Designing a nanobody against a Frankiaceae effector-associated domain protein

An aspartate at the end of a helix was the only acidic residue in the site we will look at today, a patch of helices and loops on an effector-associated domain-containing protein from Frankiaceae. Every structure and outcome here was computed, with no measured affinity behind it.

The target sequence: MNLLSDRELAELARVYYQPFSVSQLLQRAGLDSSRQPVISGAYSSAMYWQAVNNYIGDSRDPDLRGRILNLARSDYPANSVFVRGVADAASGR

The starting nanobody, numbered sequentially and not by an antibody scheme: QVQLQESGGGSVQAGGSLKLSCAASGRTLSSYLMGWFRQAPGQDREFVATIYRRGRTLYADSVKGRFTISRDNAKNTGYLQMNSLKPEDTAVYYCAAQEGGLLMTVSRVDYWGQGTQVTVSS

The predicted pose of the binder on its target:
Amino acid sequence: MNLLSDRELAELARVYYQPFSVSQLLQRAGLDSSRQPVISGAYSSAMYWQAVNNYIGDSRDPDLRGRILNLARSDYPANSVFVRGVADAASGR
Amino acid sequence: QVQLQESGGGSVQAGGSLKLSCAASGRTLSSYLMGWFRQAPGQDREFVATIYRRGRTLYADSVKGRFTISRDNAKNTGYLQMNSLKPEDTAVYYCAAQEGGLLMTVSRVDYWGQGTQVTVSS
């Protein structure tokens, strides 16, 4: 329903590809650090972001996608994927 | 206590298929992540697939498109359909269950099965 789009996932995985940067972003978005795994080299950035999106689907938190995209836009204000993603999440698209 | 029992392992030729099952007892695991790991000789356990409580899935890149994870919560059982098998898929396959988290990891898994051997010959 309010899941990250394929375009949003790909761009998040490209920009936040290091485990620390992913964890820091997620903690800022309100995900409890006790729920975040120790990231190993066996997991690609794309797999990690798909796991985040699966968690969004399980959580029924309607605002989690929007919070992630708003933080990403704040970090990278010229990134067109994040700018459009914030608008899309706000309008339910 | 909680026990996970794998079944369905065996030997097949490359290109063949196998379906693994993981029956859970002692606790209903419908709210858990269920998944599969595998371990080849001389290697660490490696992630294969996870199914989330609402049915979304995650696969290791090496198996994506060939393996399908599923679950039947009424039977407290998980499944791994393995198609287009390659010799590189040869390993002991372990069922795993984990309460919560974004990803299953070896250190965070709550329950492990005993393992079932899968051997793929060329």
């Amino acid at each position: 329903m309010n899941l990250l789009s394929d375009r949003e996932l790909a761009e998040l995985a490209r920009v936040y590809y290091q485990p620390f940067s992913v964890s820091q972003l997620l903690q800022r978005a309100g995900l409890d650090s006790s729920r975040q795994p120790v990231i190993s080299g066996a997991y690609s950035s794309a797999m990690y972001w798909q796991a985040v999106n699966n968690y969004i689907g399980d959580s029924r938190d309607p605002d989690l996608r929007g919070r992630i995209l708003n933080l990403a836009r704040s970090d990278y204000p010229a990134n067109s994927v994040f700018v459009r993603g914030v608008a899309d999440a706000a309008s339910g698209r | 206590q909680v026990q996970l029992q794998e079944s369905g392992g065996g030997s097949v030729q490359a290109g063949g298929s196998l379906k693994l099952s993981c029956a859970a007892s002692g606790r209903t695991l419908s709210s858990y992540l269920m998944g599969w790991f595998r371990q080849a000789p001389g290697q660490d356990r490696e992630f294969v697939a996870t199914i989330y409580r609402r049915g979304r899935t995650l696969y290791a890149d090496s198996v994506k498109g060939r393996f399908t994870i599923s679950r039947d919560n009424a039977k407290n059982t998980g499944y791994l359909q393995m198609n287009s098998l390659k010799p590189e898929d040869t390993a002991v396959y372990y069922c795993a269950a984990q309460e919560g988290g974004l990803l299953m990891t070896v250190s965070r898994v709550d329950y492990w099965g005993q393992g079932t051997q899968v051997t793929v010959s060329s």

At the outset, the binder's CDR2 lay against target Asn54 and that aspartate, Asp58, while CDR3 reached the stretch from target Ser34 to Tyr43. Each round was compared with the parent sequence, meaning the best design up to then.

Round 1. Due to M104S/T105S, the predicted interaction was reinforced. In CDR3, Met104 had made a backbone hydrogen bond to target Tyr43, and Thr105 had rested on target Pro37. The pose shifted, and the two serines hydrogen-bonded to the main chain of target Val38 and Ser40, with framework Phe47 also bonding to Ser40. Smaller side chains probably let the backbones approach, and both substitutions were kept.

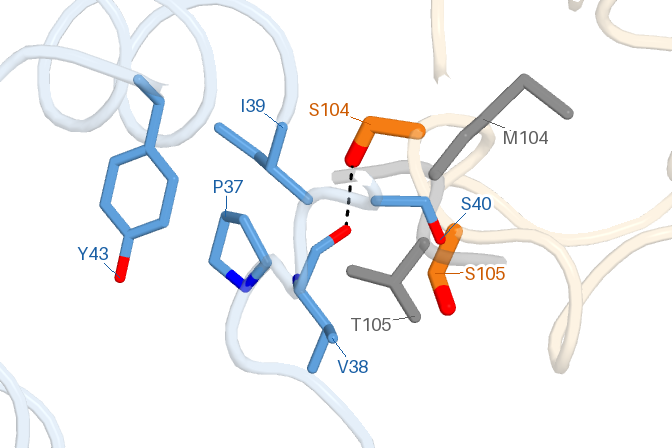
M104S/T105S beside target Pro37 to Ser40 and Tyr43, with old side chains gray, new ones orange and target residues blue. These views use one predicted model apiece and draw its polar contacts as dashes; the description keeps to bonds found in a majority of the models.

Round 2. The R56G/L102Q variant was predicted to gain affinity. Gly56 gave up the arginine's hydrogen bond to target Asn54. Gln102 lost the leucine's contact with target Tyr55, but its polar side chain bonded to the backbone of target Arg35. Binder Arg53 and Arg54 also gained backbone bonds to target Asp58. The pair was carried forward, with the credit undivided.

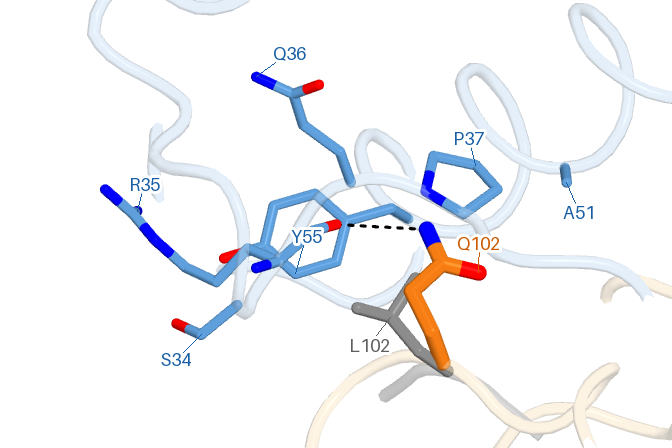
L102Q with target Ser34 to Pro37, Ala51 and Tyr55.

Round 3. Let's talk about R54Y/T57Y, which badly hurt predicted binding. In CDR2, Arg54 had bonded to target Asp58 and Ser59, and Thr57 to target Asn54. The variant could not be placed reliably, so neither tyrosine could be singled out.

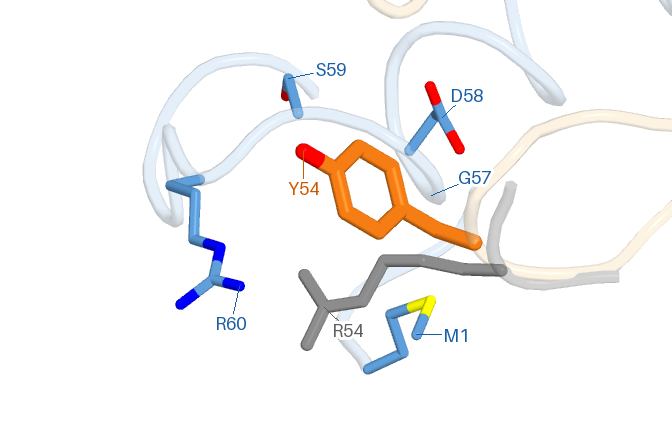
R54Y laid onto the earlier pose, near target Gly57 to Arg60.

Round 4. S105T weakened predicted binding. Threonine touched target Ile39 and bonded to Ser40, but lost the serine's main-chain bond to target Val38. Its extra methyl group may have disturbed the fit.

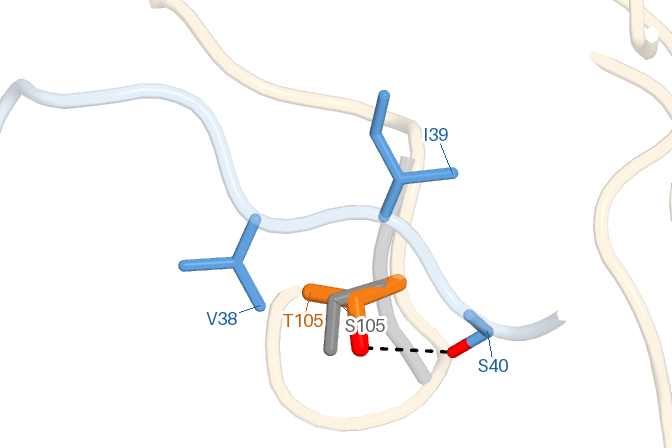
S105T against target Val38, Ile39 and Ser40.

Round 5. With Q102H/S105D installed, the design was modelled as a roughly equivalent binder. Histidine preserved the bond to target Arg35 and added packing on Ala51 and Tyr55. Asp105 lost the backbone bond to target Val38, and binder Phe47 let go of Ser40. Gains and losses may have cancelled, and the parent sequence stayed.

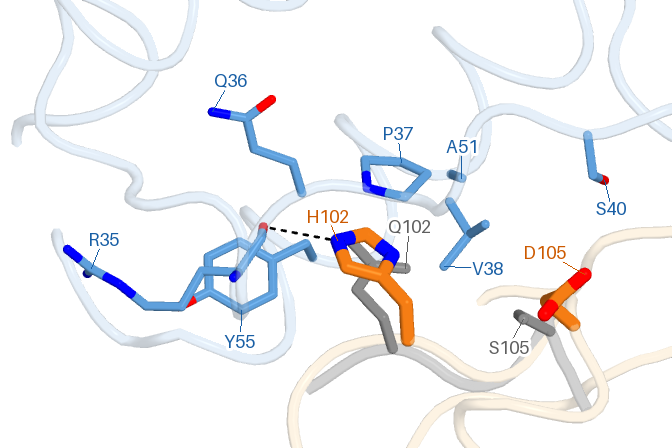
Q102H/S105D with target Arg35 to Val38, Ser40, Ala51 and Tyr55.

Round 6. Due to Q102I, the computed interaction was undermined. Isoleucine covered the same target residues, Arg35 to Pro37, but its hydrocarbon side chain could not replace the glutamine's hydrogen bond. Binder Arg108 also lost its bonds to target Ser33 and Gln36.

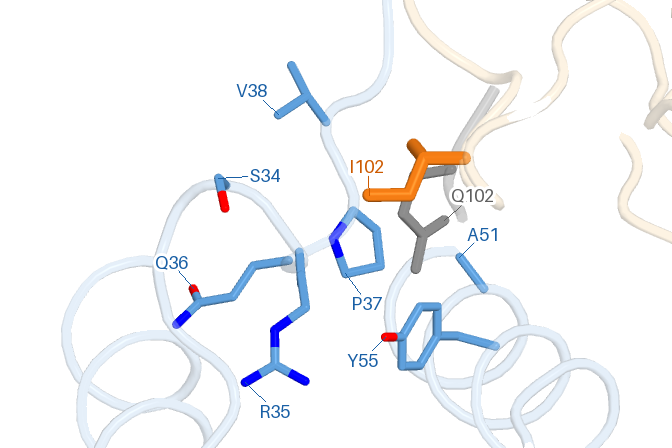
Q102I beside target Ser34 to Val38.

Round 7. The S104Y variant was expected to lose a great deal of affinity. The ring reached target Tyr43, Met47 and Tyr48, yet the serine's main-chain bond to target Ser40 vanished, as did framework bonds to target Ser40 and Ser44. Bulk here seemed to prise that loop away, despite the added packing.

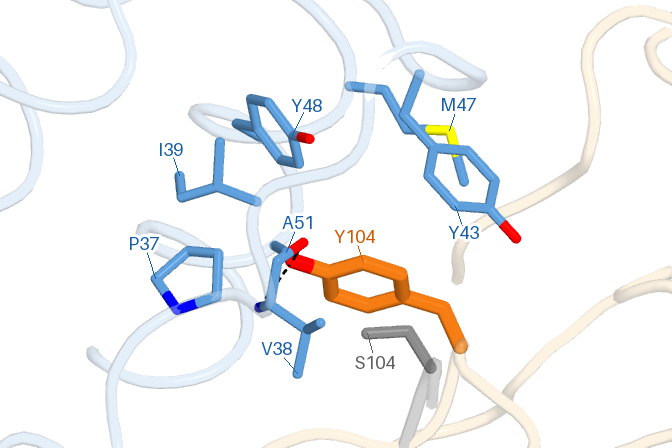
S104Y among target Pro37 to Ile39, Tyr43, Met47 and Tyr48.

Round 8. Next came Y52V/R54M, which severely hurt predicted binding. Binder Tyr52 had lain across target Asn54 and Asp58, with binder Arg54 also on Asp58. Two aliphatic replacements left no trustworthy pose, and their effects could not be separated.

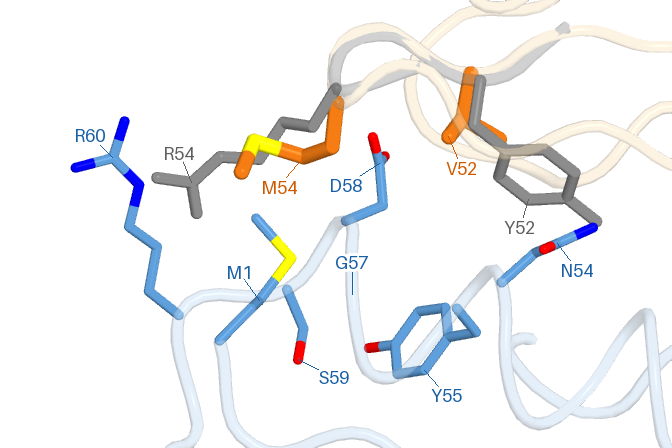
Y52V/R54M laid onto the earlier pose, near target Asn54, Tyr55 and Gly57 to Arg60.

Round 9. Y52F/S105G sharply weakened predicted binding. Phenylalanine kept the tyrosine's packing, and glycine kept the backbone bond to target Val38 while losing its packing there. Elsewhere, binder Phe47 lost its bond to target Ser40, and binder Arg53 left Asp58. The changes at the substituted positions hardly explained so large a drop.

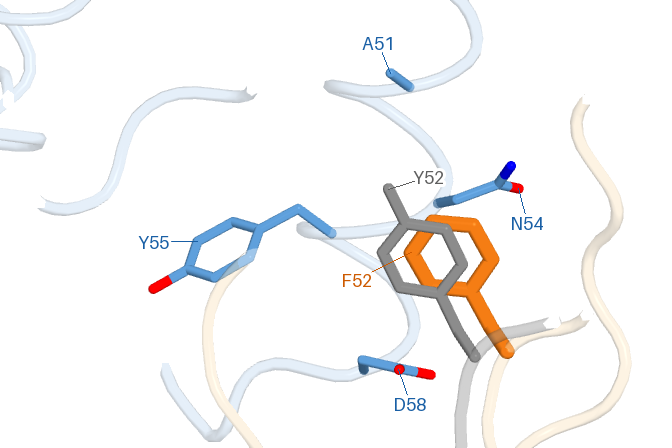
Y52F with target Ala51, Asn54, Tyr55 and Asp58.

Round 10. With L33F installed, the design was modelled as a far inferior binder. This CDR1 leucine had only grazed target Asp58, whereas the ring pressed on it, and binder Arg53 lost its packing there. A large nonpolar group may have crowded the carboxylate.

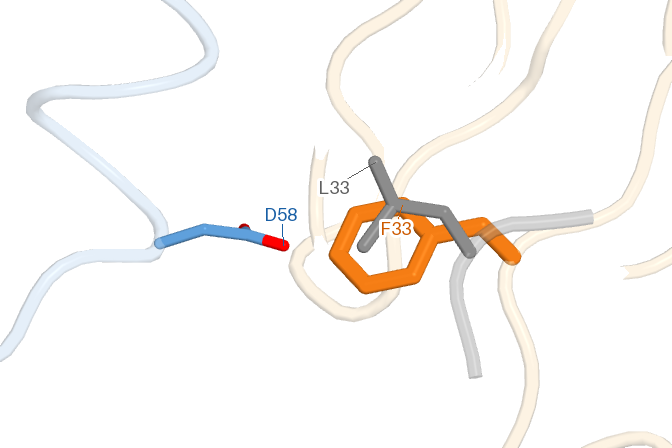
L33F next to target Asp58.

Round 11. Due to G101F, the predicted interaction was strengthened. The CDR3 glycine had scarcely reached target Tyr55. Phenylalanine packed against that ring and against target Ser34 and Arg35, apparently filling unused space. This variant became the parent sequence.

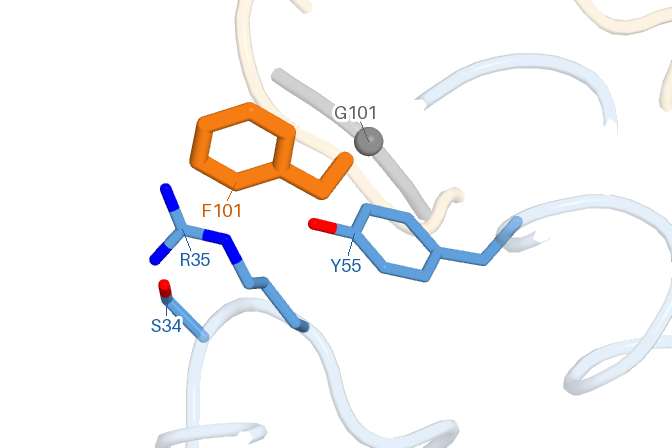
G101F with target Ser34, Arg35 and Tyr55.

Round 12. The F101P/V106T variant was predicted to keep about the same affinity. Proline lost target Ser34 but still packed on Arg35 and Tyr55, suggesting that aromaticity was dispensable. Thr106 retained the valine's backbone bond to target Ser40. Neither was adopted.

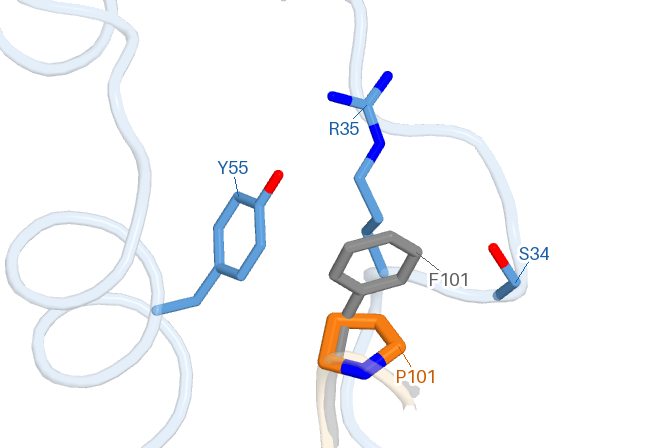
F101P with target Ser34, Arg35 and Tyr55.

Round 13. Consider R54N/V106S, which hurt predicted binding. The shorter asparagine lost the arginine's bonds to target Gly57 and Asp58, and binder Phe101 slid off target Arg35. Ser106 added a bond to target Ser40. Neither that bond nor removing a positive charge near target Arg60 appeared to compensate.

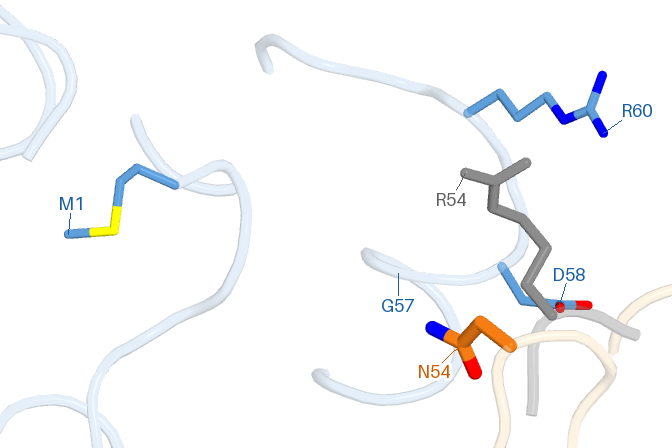
R54N near target Gly57, Asp58 and Arg60.

Round 14. F101Y weakened predicted binding. The ring kept target Tyr55 but traded Ser34 and Arg35 for Asp58 and Ser59, while binder Arg54 stopped packing on Asp58. The added hydroxyl may have favored this less useful position.

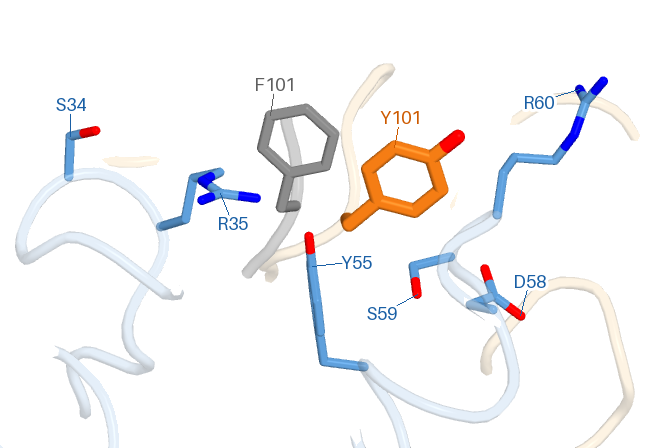
F101Y with target Ser34, Arg35, Tyr55, Asp58 and Ser59.

Round 15. With R54N/S105I installed, the design was modelled as a much poorer binder. This time the asparagine bonded to target Gly57, but again missed Asp58. Isoleucine lost the main-chain bond to target Val38, as threonine had, and binder Phe47 left Ser40. Both substitutions plausibly contributed.

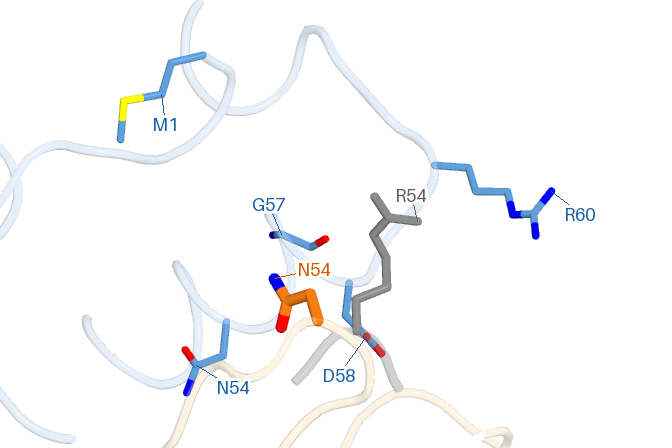
R54N near target Asn54, Gly57, Asp58 and Arg60.

Round 16. Due to Y52E, the computed interaction was severely undermined, and no dependable pose emerged. The substitution removed the ring lying on target Asn54 and Asp58 and presumably set one negative charge against another.

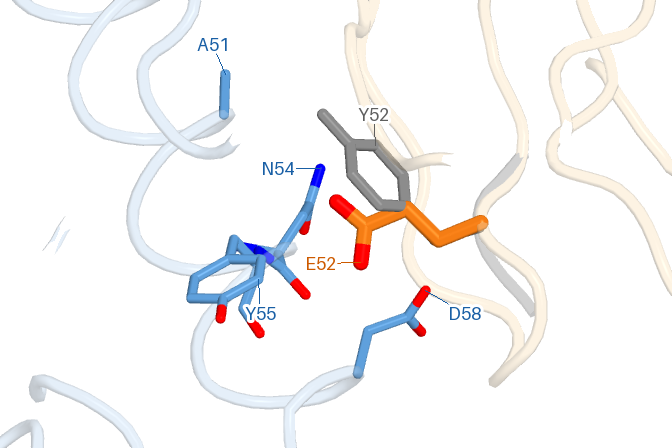
Y52E laid onto the earlier pose, near target Asn54, Tyr55 and Asp58.

Round 17. The T57S/S104G variant was expected to roughly match the parent sequence in affinity. Gly104 lost the serine's contacts with target Val38 and Ile39, but the backbone bonds from position 57 to target Asn54 and from 104 to target Ser40 survived. Those seemed to be what mattered, and the parent sequence stood.

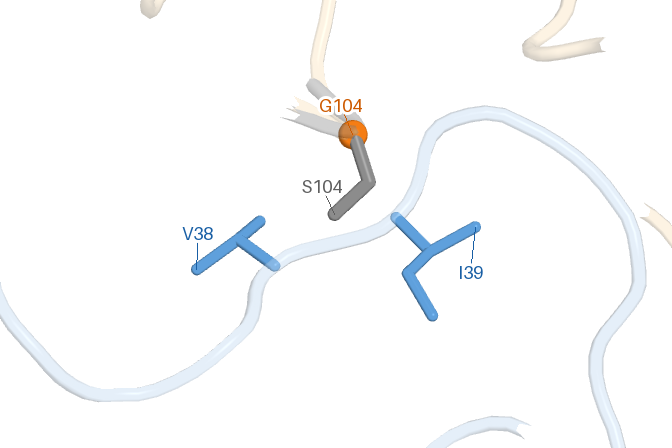
S104G beside target Val38 and Ile39.

Round 18. Let's talk about S104K/R108T, which greatly hurt predicted binding. Lysine left target Val38 to Ser40 for Met47, and the framework lost the same bonds as with tyrosine there. Thr108 gave up the arginine's bonds to target Ser33 and Gln36, probably for lack of reach. Either loss could have been costly.

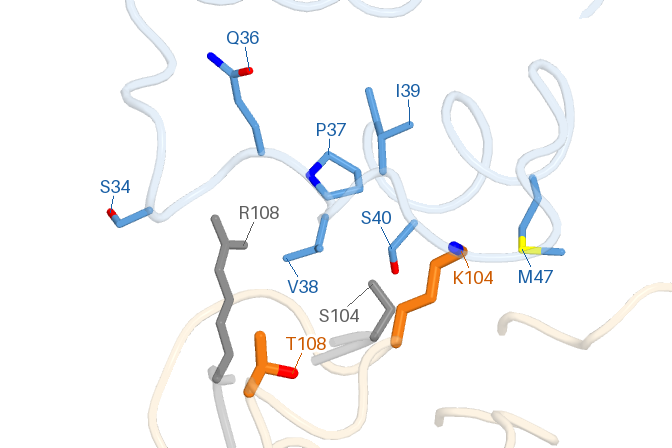
S104K/R108T with target Ser34, Gln36 to Ser40 and Met47.

Round 19. V106Y had little effect on predicted binding. Tyrosine kept the valine's backbone bond to target Ser40 and added packing there, without being adopted. A contact made through the main chain evidently left room for different side chains.

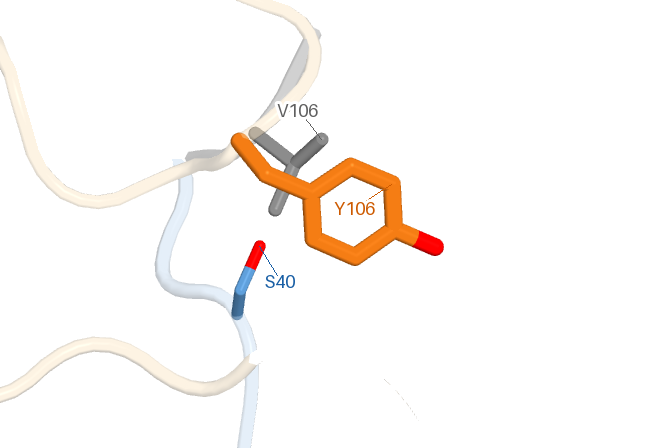
V106Y beside target Ser40.

The best design was therefore the one from round 11, carrying R56G/G101F/L102Q/M104S/T105S. It had a confidently modelled interface and was predicted to bind far better than the start.

Its sequence: QVQLQESGGGSVQAGGSLKLSCAASGRTLSSYLMGWFRQAPGQDREFVATIYRRGGTLYADSVKGRFTISRDNAKNTGYLQMNSLKPEDTAVYYCAAQEGFQLSSVSRVDYWGQGTQVTVSS

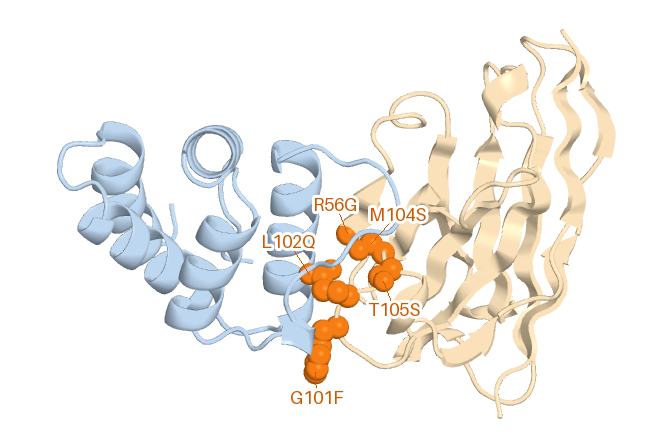
The final complex, with the target pale blue, the binder pale orange and side chains that differ from the start as orange spheres.

So what did this target want? Along its Val38 to Ser40 loop, the predictions favored close backbone pairing, with serine or glycine at binder position 104 and serine at 105, supported by framework Phe47. Position 106 was more permissive. Around target Arg35 and Tyr55, they favored nonpolar packing from 101, by phenylalanine or proline, and a hydrogen-bonding glutamine or histidine at 102, with Arg108 reaching the target backbone nearby.

At target Asp58, the predictions favored keeping binder Tyr52, Arg53, which ended in a salt bridge with it, and Arg54, although Arg53 was never varied and Arg54 never alone. They argued against bulk at 33 or 104, branched side chains at 105, tyrosine at 101, isoleucine at 102 and an acid at 52. Extra packing was generally a poor trade for a hydrogen bond to the target's backbone.